# Mutating a minibinder against the biopolymer transporter ExbD

This site on ExbD, a biopolymer transporter protein from Chloroflexota, posed a mixed chemical problem. Aliphatic and aromatic side chains on a helix and neighbouring strands lay among charged groups, so a binder had to cover nonpolar surface without burying charges unpaired.

Target sequence, possibly a single domain: MMSNNPDDFRIQSFDTPKLYELRVDGRLGRESASWFEDMTLTVDESTSPVQTVIQGHIRDEAALYGLISRIRDLGLTLLSVNRVEKEEDS

Starting minibinder, 89 residues: SEELRRRYRRYVEELKAYLRENAGPDAERAVRYVEELEALGDPDPWTLVVTIAIAQIVVEGGDEESRAAGVNLYRYLLEDVRARKAAAQ

Predicted starting complex, target first:
């Protein structure tokens, strides 16, 4: 049993990467891309003050928490985290 | 801020209600993680934002994957806050 912690929830949460959108306060320059490997950074100027949107596929919740923690360690102000849903009508 | 704290309380209660209805036999354990974080008290602004974000992921995602991910994220946050409080002793 590789993971036998009784507090772990194992209800298929780790099957596939999911697309997430994180928003931070302020404008991040192109140099910031190196802080967020495999993510796309876009400045949203429709907000006041402006925000930077960080978007990409995240493998699992441990990776997501690592990213959230990195934002704190860099001194950035996290505003929101959302999973991006793909809407499909048949 | 007062608005941030109101959002925190609202989203936490929505999360607990959702977990009670959807976590099945694990419902009480899932809610216990949320309540343990609340019991540590006086969350700093970072903790408030992260708590709200996790609750939104679970409630707005509305599926088993989002629920499981969110509960594990709350556990990571709880462990993090406990470790920081212990280090401040």
């Amino acid at each position: 049993m590789m993971s036998n912690n009784p507090d772990d929830f194992r209800i298929q949460s780790f099957d596939t990467p999911k697309l997430y959108e994180l928003r931070v306060d302020g404008r991040l320059g192109r140099e910031s891309a190196s802080w967020f490997e495999d993510m796309t950074l876009t400045v949203d100027e429709s907000t006041s003050p402006v925000q930077t949107v960080i978007q990409g596929h995240i493998r699992d919740e441990a990776a997501l928490y690592g990213l959230i923690s990195r934002i704190r360690d860099l001194g950035l102000t996290l505003l929101s985290v959302n999973r991006v849903e793909k809407e499909e009508d048949s | 801020s007062e608005e941030l704290r109101r959002r925190y309380r609202r989203y936490v209660e929505e999360l607990k209600a959702y977990l009670r209805e959807n976590a099945g036999p694990d419902a009480e354990r899932a809610v216990r993680y949320v309540e343990e974080l609340e019991a540590l008290g006086d969350p700093d602004p970072w903790t408030l934002v992260v708590t709200i974000a996790i609750a939104q992921i679970v409630v707005e995602g509305g599926d088993e994957e989002s629920r499981a991910a969110g509960v594990n994220l709350y556990r990571y946050l709880l462990e993090d806050v406990r470790a920081r409080k212990a280090a401040a002793q």

All structures and binding changes described here were computational predictions, not experimental observations. Residues belong to the binder unless marked as the target's.

## Step 1: A30S+Y33W+E60M+D80E

D80, on helix 4, hydrogen-bonded to target Y65. E60 grazed target E85, while A30 and Y33 had no lasting contact. The four mutations made predicted binding much weaker.

E80 kept the hydrogen bond and formed a salt bridge with target R72, but the other new residues engaged nothing, and A69 lost contact with target E61. No single mutation could be blamed.

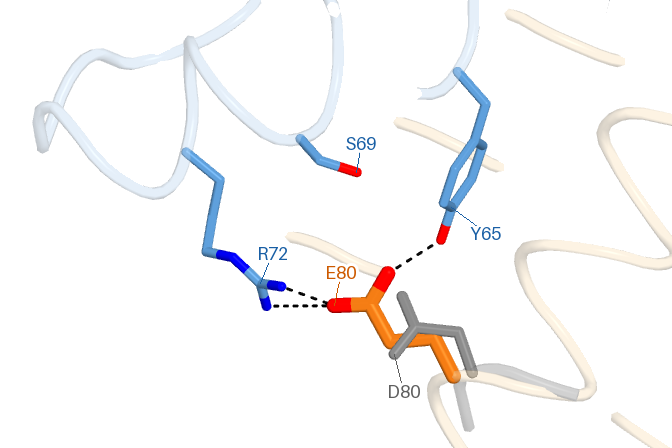
D80E is shown with the old side chain in gray, the new one in orange, and target Y65, S69 and R72 in blue. Here and below, any dashes link polar atoms that lie close in one sampled model; the discussion ignores those that don't recur across predictions.

## Step 2: D26Y+R29E+W46F+Y76R

W46, on helix 3, lay against target I68 and R72, and Y76, on helix 4, against target E61, A62 and Y65. D26 and R29 had no stable partners. When the mutations were applied, computed binding went down sharply.

F46 kept its neighbours and added target L78, whereas R76 lost target E61. The smaller ring at 46 may have covered its patch less fully, but its effect was not isolated.

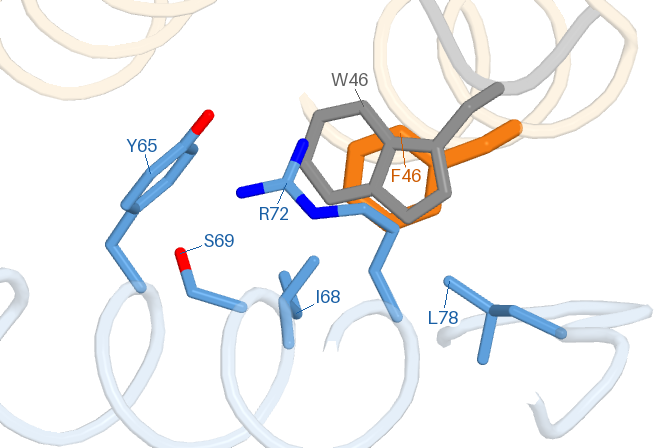
W46F is shown with target I68, R72 and L78.

## Step 3: A69R+Y76V

On helix 4, A69 touched target E61, and Y76 covered target E61, A62 and Y65. The binder carrying A69R+Y76V fell far short of the running best in predicted binding.

No reliable binding arrangement emerged. Crowding at 69 and lost aromatic surface at 76 were both plausible causes.

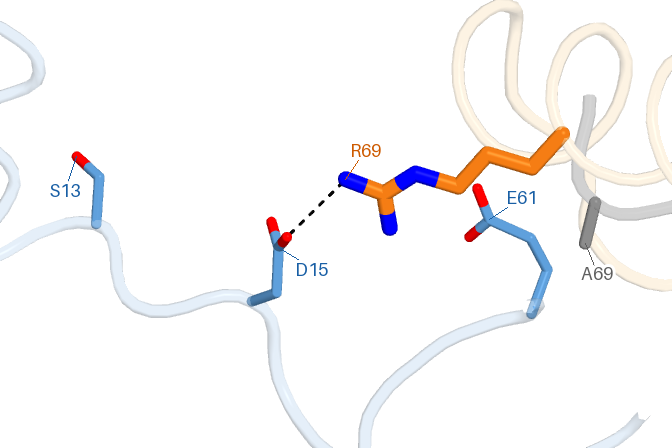
A69R is shown with target S13, D15 and E61.

## Step 4: L73K+R84L

Also on helix 4, L73 rested on target E61 and Y65, and R84 lay against the similarly charged target R72. With L73K+R84L, the binder was predicted to hold the target much less firmly.

Its placement became uncertain. Burying a lysine may have cost more than any relief of repulsion at 84 returned.

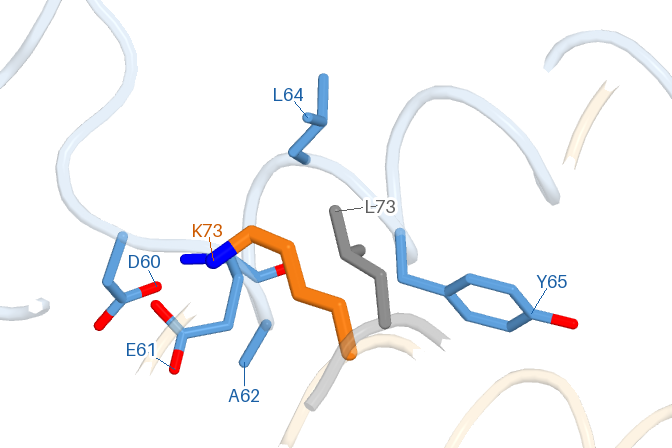
L73K is overlaid on the earlier design's pose, near target E61, L64 and Y65.

## Step 5: I57Y+R75K

I57, on helix 3, touched Y20 on a target strand, and R75, on helix 4, had no regular partner. I57Y+R75K made modelled binding weaker.

Y57 hydrogen-bonded to target Y20 and reached target R83, while L73 gained target L64. These added contacts did not explain the decline.

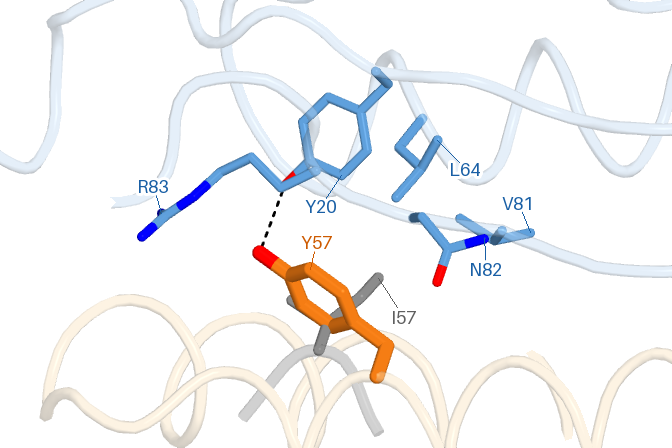
I57Y is shown with target Y20 and R83.

## Step 6: A30Y+D63W+R67V+A69N

A69 touched target E61, and loop residue D63 brushed target R83. A30 (helix 2) and R67 (helix 4) made no lasting contact. With the mutations applied, predicted binding went up, and this design became the running best.

Y30 met target I11, and W63 lay against target R83. N69 touched target F14 and hydrogen-bonded to target E61, and L73 gained target L64. V67 stayed uninvolved. Broader coverage probably helped, though the credit could not be divided.

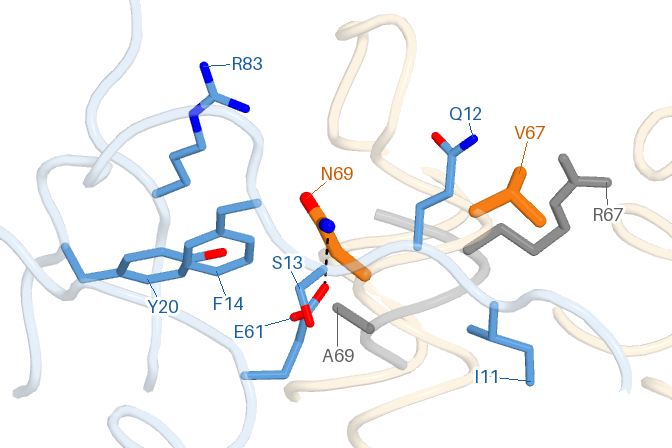
A69N and R67V are shown with target F14, E61 and R83.

## Step 7: L37I+N69A

N69 contacted target F14 and hydrogen-bonded to target E61, while L37, on helix 2, had no stable target contact. The variant carrying L37I+N69A underperformed the running best in computed binding.

A69 retained only target F14, and V50 lost target I68. Either the missing hydrogen bond or a shift in helix packing around the branched isoleucine could have contributed.

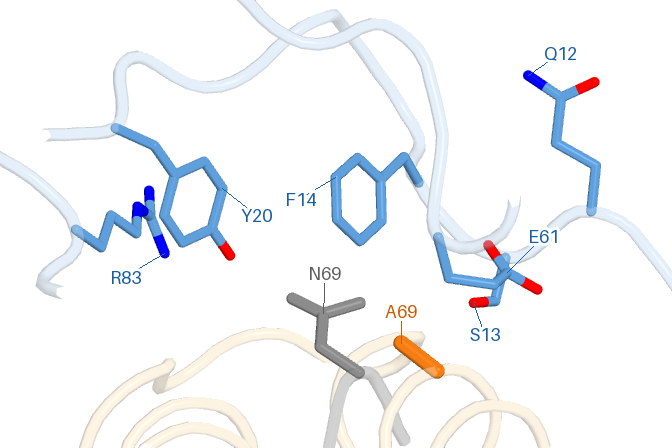
N69A is shown with target S13, F14 and E61.

## Step 8: L73F+R75Y

L73 sat among target E61, L64 and Y65, and R75 now touched target F9. With L73F+R75Y, the modelled binder held the target less firmly.

It bound in a different arrangement, with F73 on target Y65 and I68 and with Y75 disengaged. The rigid ring may not have fitted the space that leucine filled.

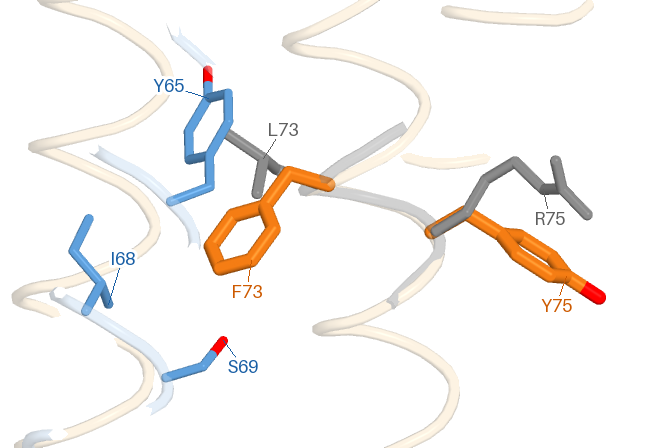
L73F and R75Y are shown with target Y65, I68 and S69, the old binder overlaid on the new pose.

## Step 9: A53G+N69A

A53, on helix 3, rested on target V81, and N69 engaged target F14 and E61. A53G+N69A made predicted binding stronger, and both mutations were carried forward.

G53 only grazed target V81, and A69 kept target F14. Elsewhere, S66 hydrogen-bonded to target R83, and A68 touched target S13. Because N69A had also accompanied a decline in step 7, glycine was the likelier contributor, perhaps by letting the helices settle differently against the target.

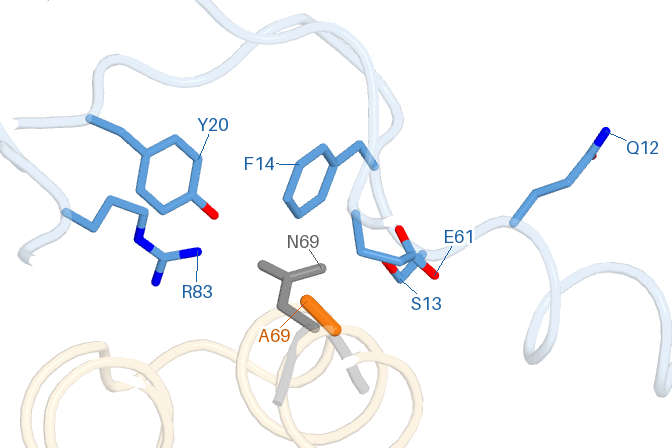
N69A is shown with target F14, E61 and R83.

## Step 10: Y30Q+S66Y

S66, on helix 4, hydrogen-bonded to target R83, while Y30 had no persistent contact in this design. When Y30Q+S66Y was applied, expected binding went down.

Neither new residue engaged the target, and A68 lost target S13. Losing the short polar link to the arginine was a likely cause.

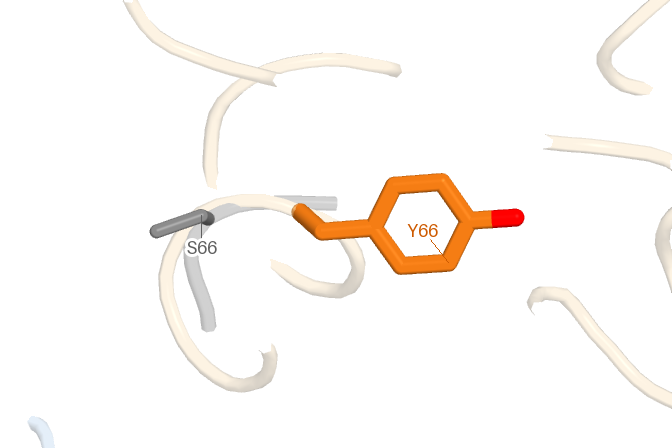
S66Y is shown with the old binder overlaid on the new pose and no target residue near enough to draw.

## Step 11: Q56V+N72M

N72, on helix 4, hydrogen-bonded to target E61 and the backbone of target I11. Q56, on helix 3, skimmed target V81 and N82. The Q56V+N72M variant trailed far behind the running best in predicted binding.

It could not be placed reliably. Methionine cannot reproduce the amide's hydrogen bonds, which may account for the loss.

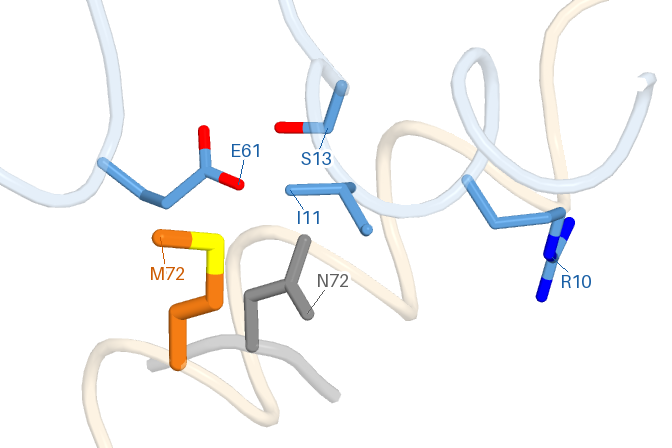
N72M is overlaid on the earlier design's pose, near target I11 and E61.

## Step 12: V49F+Y76I

V49, on helix 3, lay along target L78, L79 and S80, and Y76 covered target E61, A62 and Y65. With V49F+Y76I, the binder was expected to hold the target far less firmly.

The modelled complex was too uncertain to assign contacts. Phenylalanine may have crowded the strand, or isoleucine may have lacked tyrosine's reach.

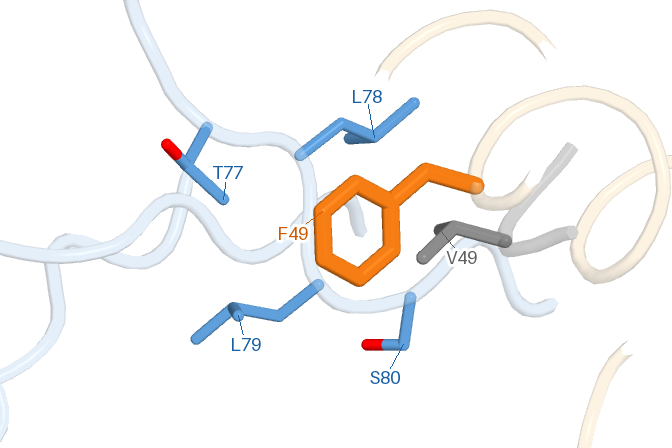
V49F is shown with target L78, L79 and S80.

## Step 13: Y30M+G53R+E65M+V67I

E65, on helix 4, formed a salt bridge with target K18, and G53 grazed target V81. Y30 and V67 lacked stable partners. The mutations made computed binding much weaker.

No dependable arrangement was found. A bulky arginine at 53 and the removal of the charge at 65 were both possible reasons.

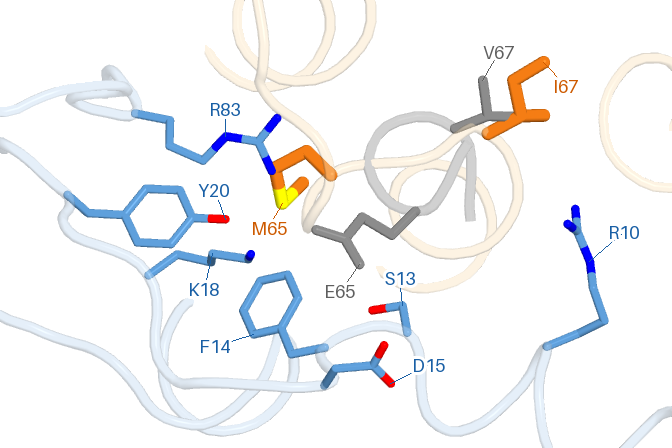
E65M and V67I are overlaid on the earlier design's pose, near target F14, D15 and K18.

## Step 14: G53M+G61H

Both glycines on helix 3 made only glancing contact, G53 with target V81 and G61 with target R83 and E85. When G53M+G61H was applied, predicted binding dropped steeply.

M53 reached target L64 and V81, and H61 met target R83, but A68 lost target S13. The larger side chains may have propped the surfaces apart.

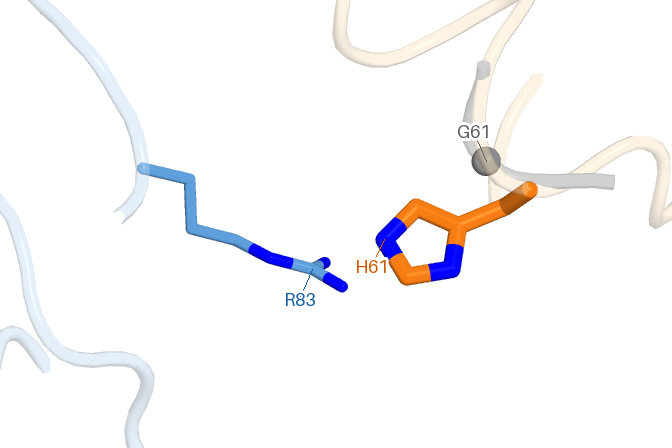
G61H is shown with target R83, the old binder overlaid on the new pose.

## Step 15: W63D+Y74L

Neither W63, in the loop, nor Y74, on helix 4, consistently touched the target in this design. The binder carrying W63D+Y74L outperformed the running best in modelled binding and replaced it.

The new residues also made no lasting contact. W46 gained a hydrogen bond to the backbone of target I68, while A68 lost target S13. The benefit was presumably indirect, perhaps through the binder's own packing or loop shape.

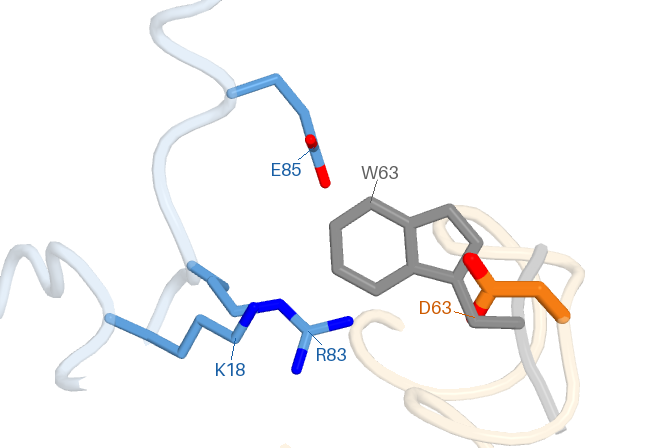
W63D is shown with target K18, R83 and E85.

## Step 16: I57Y+S66W

I57 rested on target Y20 and R83, and S66 hydrogen-bonded to the same arginine. With I57Y+S66W, the binder's predicted hold was much less firm.

Y57 touched target F14 and Y20, and W66 touched target F14, K18 and R83. However, E65 lost its salt bridge, W46 its hydrogen bond, and Y30 its contact with target I11. As steps 5 and 10 also suggested, this region probably had little room for large rings.

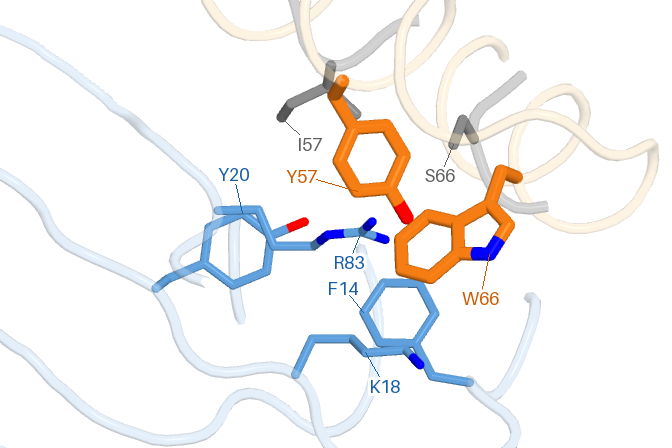
S66W and I57Y are shown with target F14, K18, Y20 and R83.

## Step 17: P25K+V71N

V71, on helix 4, touched target I11, and loop residue P25 had no regular partner. When P25K+V71N was applied, computed binding stayed roughly flat, and the running best was retained.

Neither new residue engaged the target. Y30 also lost target I11, R29 its salt bridge to target D7, and W46 its hydrogen bond, suggesting that these contacts contributed little.

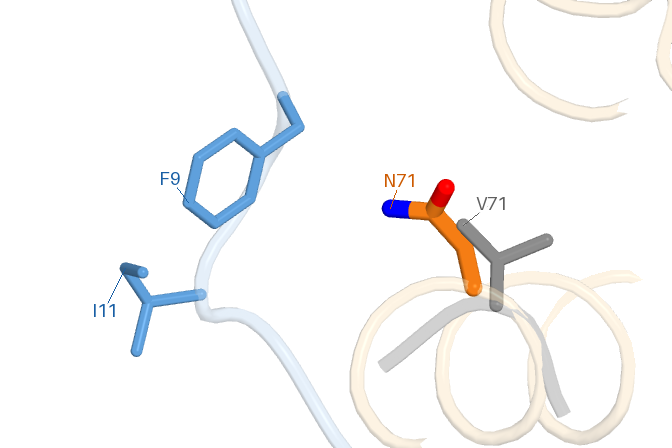
V71N is shown with target F9 and I11.

## Step 18: A68R+Y76R

On helix 4, A68 touched target F14, and Y76 covered target E61, A62 and Y65. The A68R+Y76R variant roughly matched the running best in predicted binding and was not kept.

R76 retained target A62 and Y65, but R68 disengaged. R29 lost target D7, and Y30 and V71 lost target I11. Arginine's long chain may have partly replaced the ring, so the decline in step 2 probably depended on the other mutations or the earlier background.

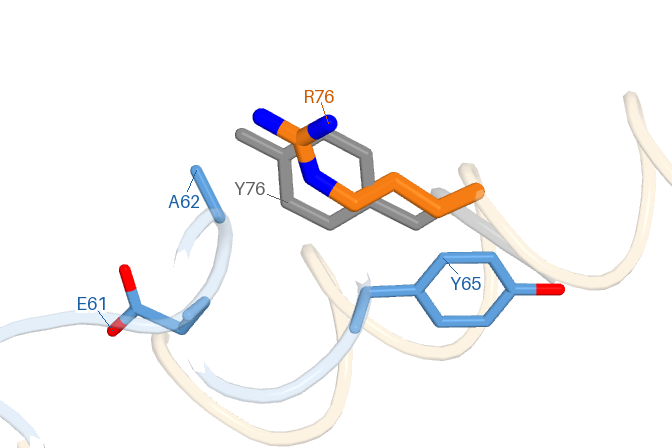
Y76R is shown with target E61, A62 and Y65.

## The best design and what the site favored

The design from step 15 was the best overall, with a confidently modelled interface and far better predicted binding than the start. It carried A30Y+A53G+R67V+Y74L, since positions 63 and 69 had reverted.

Final sequence: SEELRRRYRRYVEELKAYLRENAGPDAERYVRYVEELEALGDPDPWTLVVTIGIAQIVVEGGDEESVAAGVNLLRYLLEDVRARKAAAQ

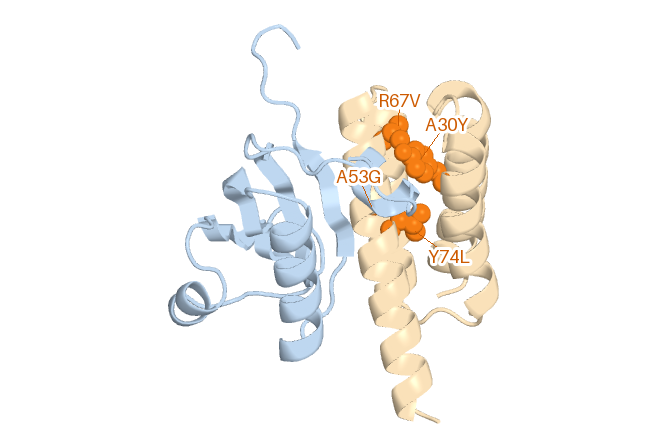
The final complex is shown with the target in pale blue, the binder in pale orange, and side chains differing from the start as orange spheres.

The predictions favored a largely nonpolar interface carried by helices 3 and 4. W46 and V50 covered target I68, V49 lay along target L78 to S80, and I57 met target Y20. L73, Y76 and L77 surrounded target Y65. Position 76 appeared to need reach, since arginine was tolerated in one background, whereas valine and isoleucine occurred only in poorly ranked variants.

Around this core, the predictions favored glycine at 53, a small residue at 69, and matched polar partners: E65 for target K18, S66 for target R83, N72 for target E61, and D80 for target Y65 and R72. They argued against bulk at 53, aromatic rings at 49, 57, 66 and 73, lysine at 73, and nonpolar replacements at 65 and 72. These preferences were inferred from combined mutations, and extra contacts alone were a poor guide to predicted binding.